The target was a DUF4783 domain-containing protein.

Target sequence: MLKHLLILFFILFCKQINDLESIIESFDIMNSDKIVNFFDNKTQLNIEGNLYQENNYKSSLILDNFFNDNDISSFNIIHKGDSEDKLIYLLGEYLSSDKIYKILIFVEESDKELKIKEIKIDQRQ

Starting nanobody, numbered sequentially along its chain: QLQLVESGGGLVQAGGSMRLSCAASRNIADDYVGWHRQAPGKQRELVAKISSTFISYADSVKGRFTISRDNTKNTVYLQMNSLKVEDTAVYYCAAIDWDTFALYWGQGTQVTVSS

Folding the sequences together gives this model.
């Protein structure tokens, strides 16, 4: 009985961590299909001034084009703000061979799941 | 380079209302602006945020607080209704300058809710 309660607690705790860490990992490995799994129907992409609000399939293609066209090599979190109410933003950067791209990711909890509400990517000047 | 000045804080009875203002030194229509608060002995937490296309709130303030923007005055507002004692905090405005991606903070305004 106690063993099953500890296992259930561990599974629930891992699920909570995986929601946020899974978002961060999806950007770290540049997996557009995993990234868009965190979208909802109102999620906005703003990539170098081009605004998109598309279905997940189109959104994944847009992200793939960004990652591939720019030979992105790494992802770093610079800053994050959060609250116990799951209102989260992440400020990070993507490194290309001769460029740095800034990325801002807004996340909020919706229906007990973390959802990406907005991604903005722009070249650092 | 971006300066933010909060105002509108003070003492208010529980159940009351108050509006905070965050005046920016330039146009911030394309910037990301957030209201944060820090209660005594607690960490600073994000309360509400506004971008050019999106507004969101912490669950603890949904339905009671409203963030809005007046771009003609370079000002972001936080309307706080149905205030509770636990809303007592220093409220800070923060903005991410989209041109530089730098993060700027105001100096804060005290909100005290008495029972």
């Amino acid at each position: 009985m106690l063993k099953h309660l500890l296992i259930l607690f561990f599974i629930l705790f891992c699920k909570q961590i995986n929601d946020l860490e899974s978002i961060i990992e999806s950007f770290d490995i540049m997996n557009s299909d995993k990234i868009v799994n965190f979208f909802d129907n109102k999620t906005q992409l703003n990539i170098e001034g081009n605004l998109y609000q598309e279905n997940n399939y189109k959104s994944s293609l847009i992200l793939d084009n960004f990652f591939n066209d720019n030979d992105i090599s790494s992802f770093n979190i610079i800053h994050k703000g959060d609250s116990e109410d799951k209102l989260i933003y992440l400020l990070g950067e993507y490194l290309s061979s001769d460029k740095i791209y800034k990325i801002l990711i807004f996340v909020e909890e919706s229906d007990k799941e973390l959802k990406i509400k907005e991604i903005k990517i722009d070249q650092r000047q | 380079q971006l300066q933010l000045v909060e105002s509108g804080g003070g003492l208010v009875q529980a159940g009351g209302s108050m509006r905070l203002s965050c005046a920016a030194s330039r146009n911030i229509a394309d910037d990301y602006v957030g209201w944060h608060r820090q209660a005594p002995g607690k960490q600073r937490e994000l309360v509400a945020k506004i971008s050019s296309t999106f507004i969101s709130y912490a669950d603890s303030v949904k339905g009671r607080f409203t963030i809005s923007r007046d771009n003609t005055k370079n000002t972001v507002y936080l309307q706080m209704n149905s205030l509770k004692v636990e809303d007592t905090a220093v409220y800070y405005c923060a903005a991410i300058d989209w041109d530089t991606f730098a993060l700027y903070w105001g100096q804060g305004t005290q909100v005290t809710v008495s029972s």

All structures and binding effects here were computed, and would need experiments to confirm them.

## Trial 1: F101L

The first mutation replaced Phe101, in the binder's CDR3 loop, with leucine. The starting design could not be placed reliably on the target, so the phenylalanine's contacts were unknown.

After F101L, the binder showed a predicted gain in affinity and became the working design. Leu101 rested against the target's Ile78, Leu91, Glu93, Lys102 and Arg124, with a backbone hydrogen bond to His79. Leucine may have fitted more easily than a rigid ring.

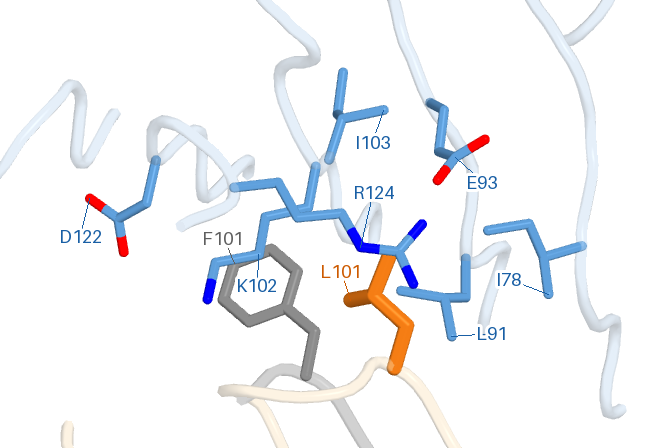
F101L, with the old side chain in gray, the new one in orange and target residues, including Ile78, Leu91 and Lys102, in blue. These views use one predicted model apiece and draw its polar contacts as dashes; a bond that most other predictions lack is treated as absent in the text.

## Trial 2: W98V

Trp98 in CDR3 lay across the target's Leu91, Lys102, Ile103, Leu104, Lys120 and Asp122, hydrogen bonding to Asp122 and, through its backbone, to Lys102.

The W98V variant's predicted affinity sank below the working design's, and no clear binding mode remained. At this stage, the interface apparently depended on tryptophan's broad ring.

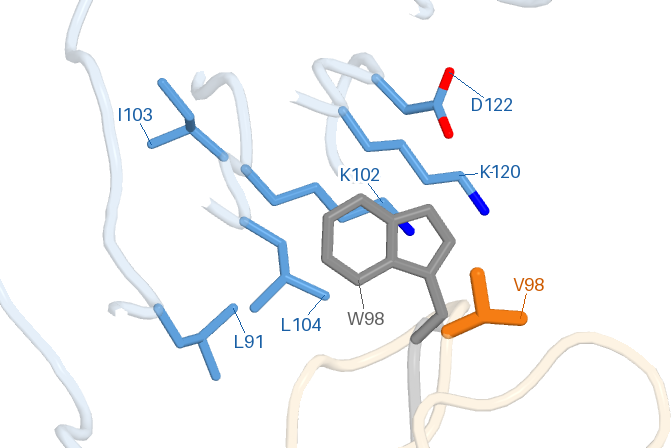
W98V laid onto the earlier design's pose, near target Lys102, Leu104 and Asp122.

## Trial 3: A58W

Ala58 in CDR2 sat against the target's Asp85 and Leu87. The A58W variant was built from the working design and was predicted to be much the weaker binder. It had no dependable placement, perhaps because tryptophan could not fit where a methyl group had been.

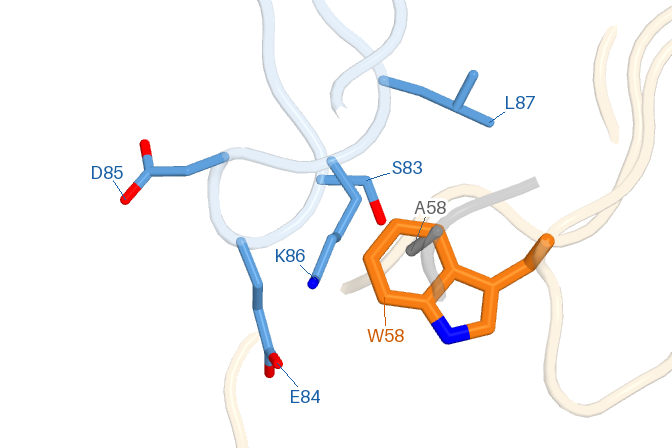
A58W beside the target stretch from Ser83 to Leu87.

## Trial 4: F54Y+W98P+L101I

Phe54 in CDR2 only grazed the target's Lys117 and Glu118, while the binder's Trp98 and Leu101 both pressed on the patch around target Leu91 and Lys102.

The prediction for F54Y+W98P+L101I was a large impairment, with no convincing complex. Proline lacks both tryptophan's aromatic surface and a backbone NH, making it a plausible culprit, but the effects of the three mutations could not be separated.

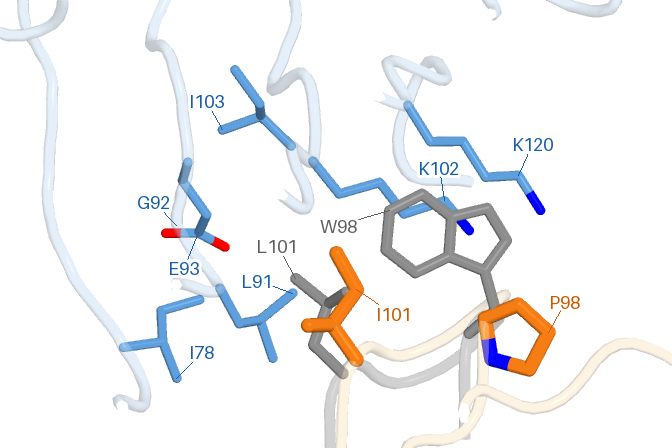
L101I and W98P laid onto the earlier design's pose, near target Ile78, Leu91, Lys102 and Lys120.

## Trial 5: S56V

Ser56 in CDR2 brushed the target's Leu87 and Glu108. After S56V, the binder showed a loss in computed affinity, and its position became uncertain. Removing a hydroxyl near an acid may have hurt, though such faint contacts explained little.

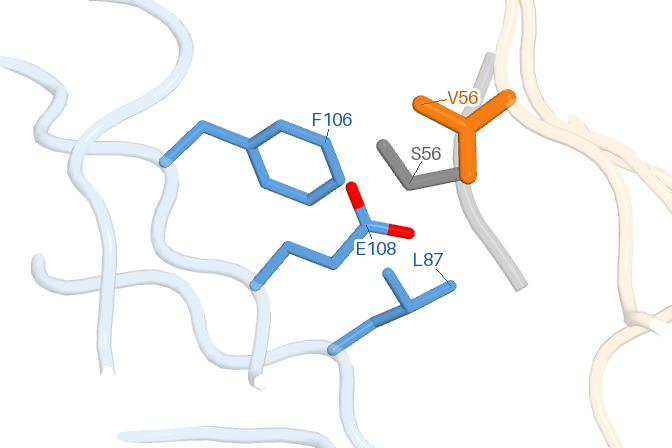
S56V with target Leu87, Phe106 and Glu108.

## Trial 6: I96V

Ile96 in CDR3 leaned on the target's Tyr89 and Leu91. The I96V variant's expected affinity fell below the working design's, and it settled into no definite orientation. Valine is one carbon smaller and may have fallen short of this hydrophobic surface.

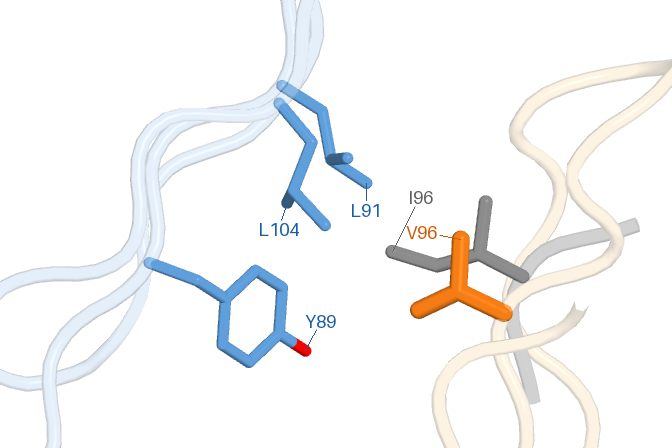
I96V with target Tyr89, Leu91 and Leu104.

## Trial 7: S51L

Ser51 in CDR2 touched the target's Phe106 and hydrogen bonded to Glu118. The S51L variant was modelled as a far weaker binder than the working design and could not be placed with confidence. Leucine's side chain cannot form that bond, and its bulk probably crowded the site.

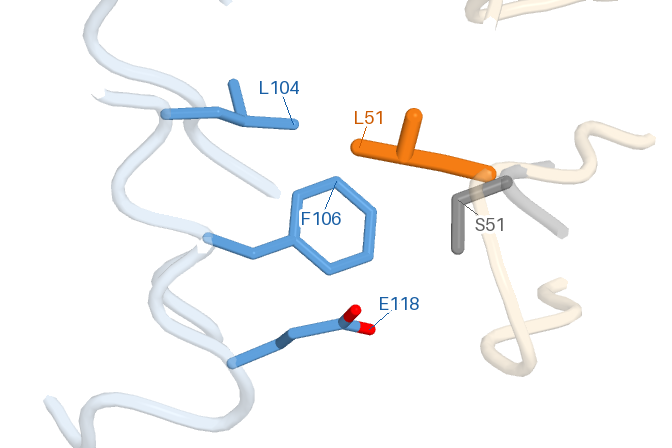
S51L with target Leu104, Phe106 and Glu118.

## Trial 8: K49M+A102E+L103F

Lys49 in CDR2 lay on the target's Leu87 and Phe106 and hydrogen bonded to the backbone of Ile88. In CDR3, Ala102 had no steady partner, and Leu103 touched target His79.

K49M+A102E+L103F was a predicted improvement, and all three joined F101L in the working design. Met49 contacted target Tyr89 and Phe106, Phe103 reached target His79 and Tyr89, and Glu102 made no lasting contact. The binder's Tyr32 gained a hydrogen bond to target Glu118, although Leu101 lost its bond to target His79 and framework Glu45 approached the target's like-charged Glu84. Better hydrophobic coverage of Tyr89 may have outweighed these costs, but no single mutation could take the credit.

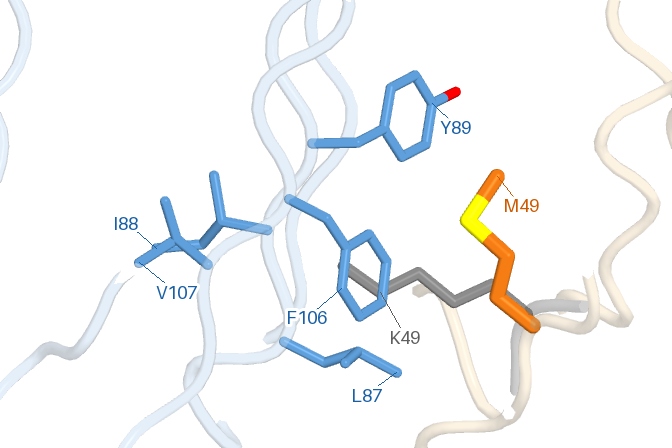
K49M with target Leu87, Ile88, Tyr89 and Phe106.

## Trial 9: S56V

The binder's Ser56 now rested on target Phe106 and hydrogen bonded to Glu108. After S56V, predicted affinity was about equal to the working design's, and serine stayed.

Val56 gave up the bond but lay against target Leu87 and Phe106, possibly an even trade of polar for hydrophobic contact. The revised interface seemed to absorb a mutation that had hurt in trial 5.

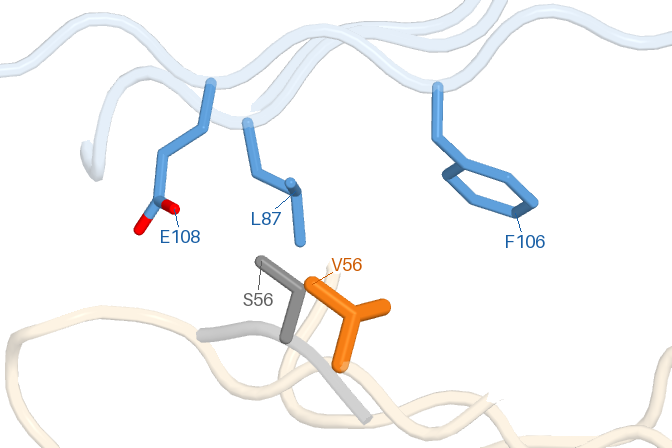
S56V beside target Leu87, Phe106 and Glu108.

## Trial 10: S51P

By now, the binder's Ser51 only skimmed target Glu118. The S51P variant's computed affinity stayed roughly level, and the mutation was not kept.

Pro51 met target Phe106, and the binder's Ser52 gained a hydrogen bond to target Glu118 as Tyr32 lost its own. Compact proline may have fitted where leucine had not, although the two were tested in different backgrounds.

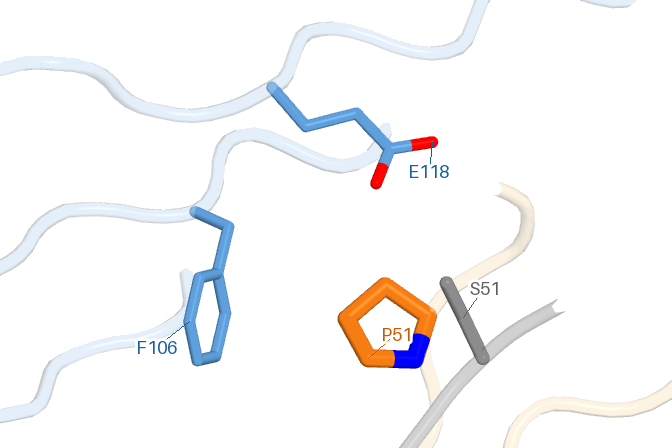
S51P with target Phe106 and Glu118.

## Trial 11: W98V

The binder's Trp98 still covered target Lys102, Ile103, Leu104, Lys120 and Asp122 with its hydrogen bonds intact, but had left Leu91 in trial 8. W98V was rebuilt on this background.

It was predicted to be a far stronger binder and became the working design. Val98 itself made only light contact with target Lys120 and Asp122. In the binder's framework, however, His36 now lay against target Tyr89 and hydrogen bonded to it, Leu46 reached target Gly81, and Glu45 moved away from the target's acidic Asp85.

The smaller side chain probably let the whole nanobody reseat. Unlike in trial 2, the mutations from trial 8 were present and may have supplied the anchoring that tryptophan once provided.

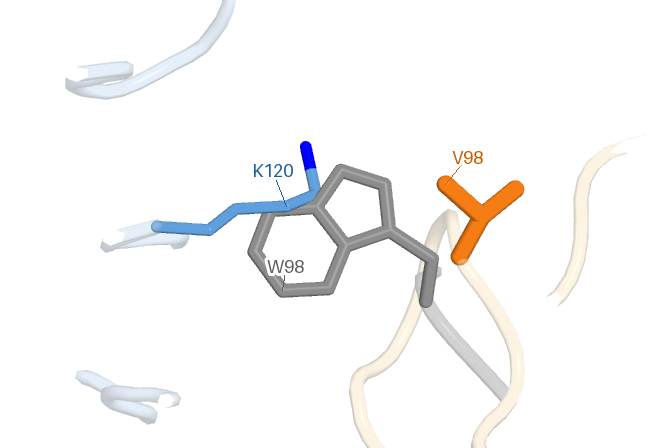
W98V near target Lys120, with the old binder laid onto the new pose.

## Trial 12: M49L

Met49 in CDR2 sat on the target's Tyr89 and Phe106. M49L came out as a predicted improvement and was carried forward.

Leu49 kept both aromatic partners and added target Leu87. Its branched shape probably filled this hydrophobic patch better, with less flexibility to lose on binding than methionine or the original lysine.

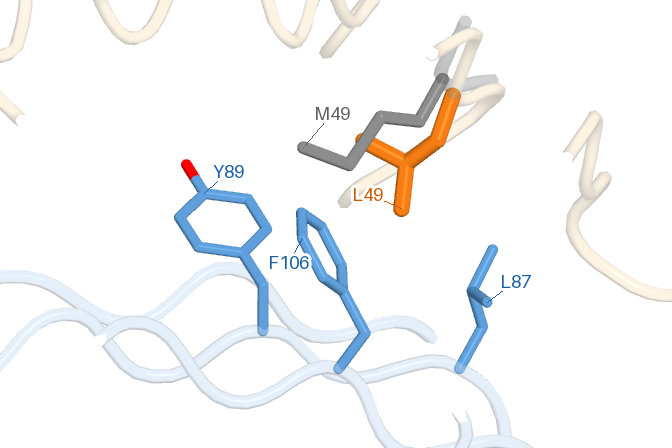
M49L with target Leu87, Tyr89 and Phe106.

## Trial 13: A58S

The binder's Ala58 now lay just within reach of target Ser83 and Leu87. After A58S, modelled affinity was on a par with the working design's, so alanine remained.

Serine made the same glancing contacts. Together with the earlier tryptophan result, this suggested that small size mattered more here than polarity.

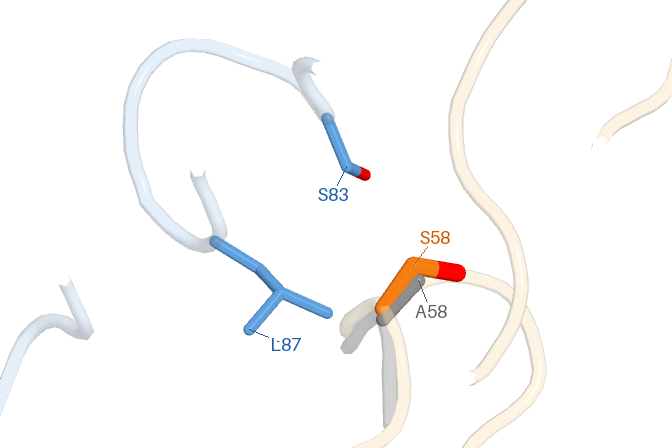
A58S with target Ser83 and Leu87.

## Trial 14: I96F

Ile96 in CDR3 now bridged the target's Tyr89 and Leu104. The I96F variant's predicted affinity dropped below the working design's.

Phe96 contacted target Leu91, Leu104 and Lys120 but left Tyr89. Despite new contacts elsewhere in CDR3, the binder's Leu49 also lost target Tyr89, and Val98 lost a backbone hydrogen bond to target Lys120. The ring likely displaced its neighbors. Since valine had also fared worse, isoleucine seemed well sized for this spot.

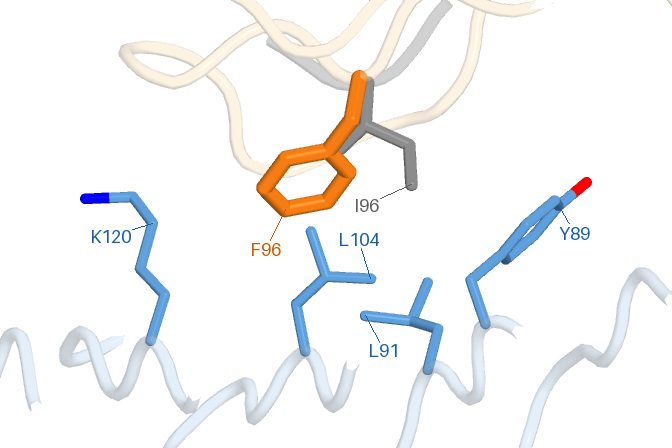
I96F with target Tyr89, Leu91, Leu104 and Lys120.

## Trial 15: L101W

The binder's Leu101 had moved onto much of Trp98's former patch, touching target Lys102, Ile103, Leu104 and Lys120, with a backbone hydrogen bond to Lys102.

For L101W, the prediction was a severe impairment. Trp101 spread further, onto target Leu91 and Asp122, but without that backbone bond. Also lost were the binder's Val98 bond to target Lys120, its Glu102 salt bridge to target Lys102 and its Ile96 contact with target Tyr89. A large ring probably pushed CDR3 out of alignment, consistent with leucine's earlier advantage over phenylalanine.

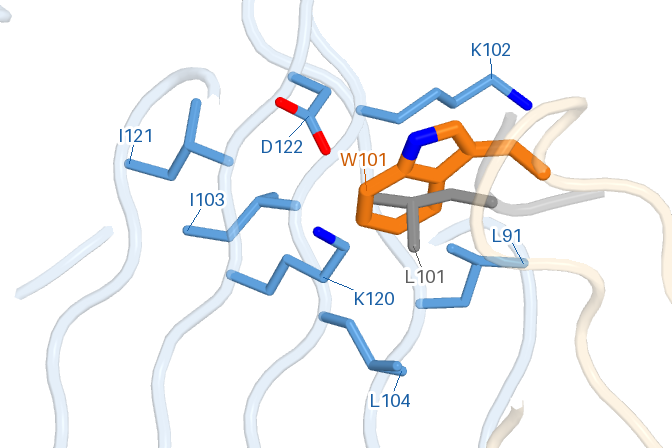
L101W with target residues including Leu91, Lys102, Leu104 and Asp122.

## Trial 16: E102W

Glu102 in CDR3 formed a salt bridge with the target's Lys102. After E102W, the binder showed a loss in predicted affinity, and the working design kept its glutamate.

Trp102 hardly reached the lysine, and neighboring Leu101 lost its backbone bond to it. The charge pair had probably helped hold this part of the loop in place.

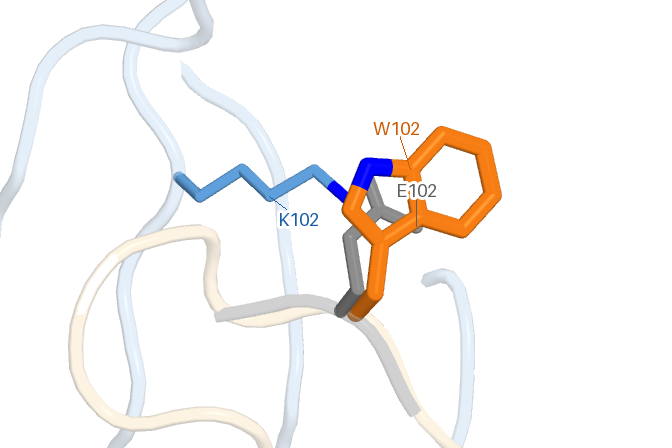
E102W with target Lys102.

## What the predictions favored

The best design came from trial 12 and carried K49L+W98V+F101L+A102E+L103F. It was predicted to bind far better than the start, with a confidently modelled interface.

Final sequence: QLQLVESGGGLVQAGGSMRLSCAASRNIADDYVGWHRQAPGKQRELVALISSTFISYADSVKGRFTISRDNTKNTVYLQMNSLKVEDTAVYYCAAIDVDTLEFYWGQGTQVTVSS

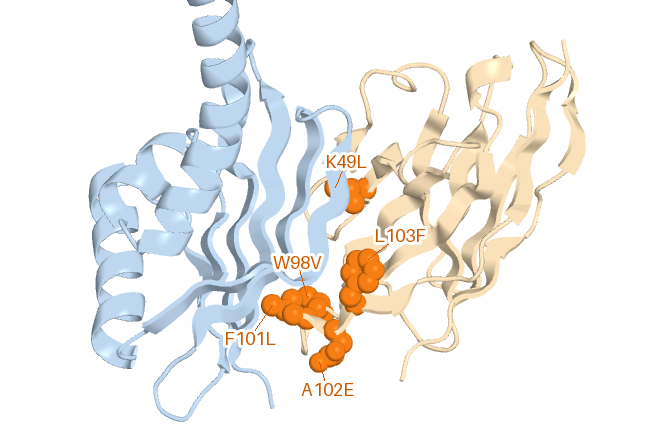
The whole final complex, with the target in pale blue, the binder in pale orange and side chains that differ from the start as orange spheres.

The predictions favored close hydrophobic coverage of the target's strands at Leu87, Tyr89, Leu91, Leu104 and Phe106. On the binder, that meant medium-sized branched side chains at Leu49, Ile96 and Leu101, supported by framework His36 and Leu46 and by Phe103, which was never tested alone. A small valine at 98 was preferred, but only after positions 49, 102 and 103 had changed.

Polar contacts surrounded this core. The binder's Glu102 and Asp59 paired with target Lys102 and Lys86, respectively, and its CDR3 backbone bonded to target Lys102 and Lys120. Binder Tyr32 and Thr53 bonded to target Glu118, while Ser56's bond to target Glu108 appeared replaceable.

The changes to avoid were bulky side chains at binder positions 51 and 58, aromatic rings at 96 and 101, shortening Ile96, and trading the acid at 102 for tryptophan. These preferences could shift with the rest of the interface, so a rejected mutation could be worth another trial once its surroundings had changed.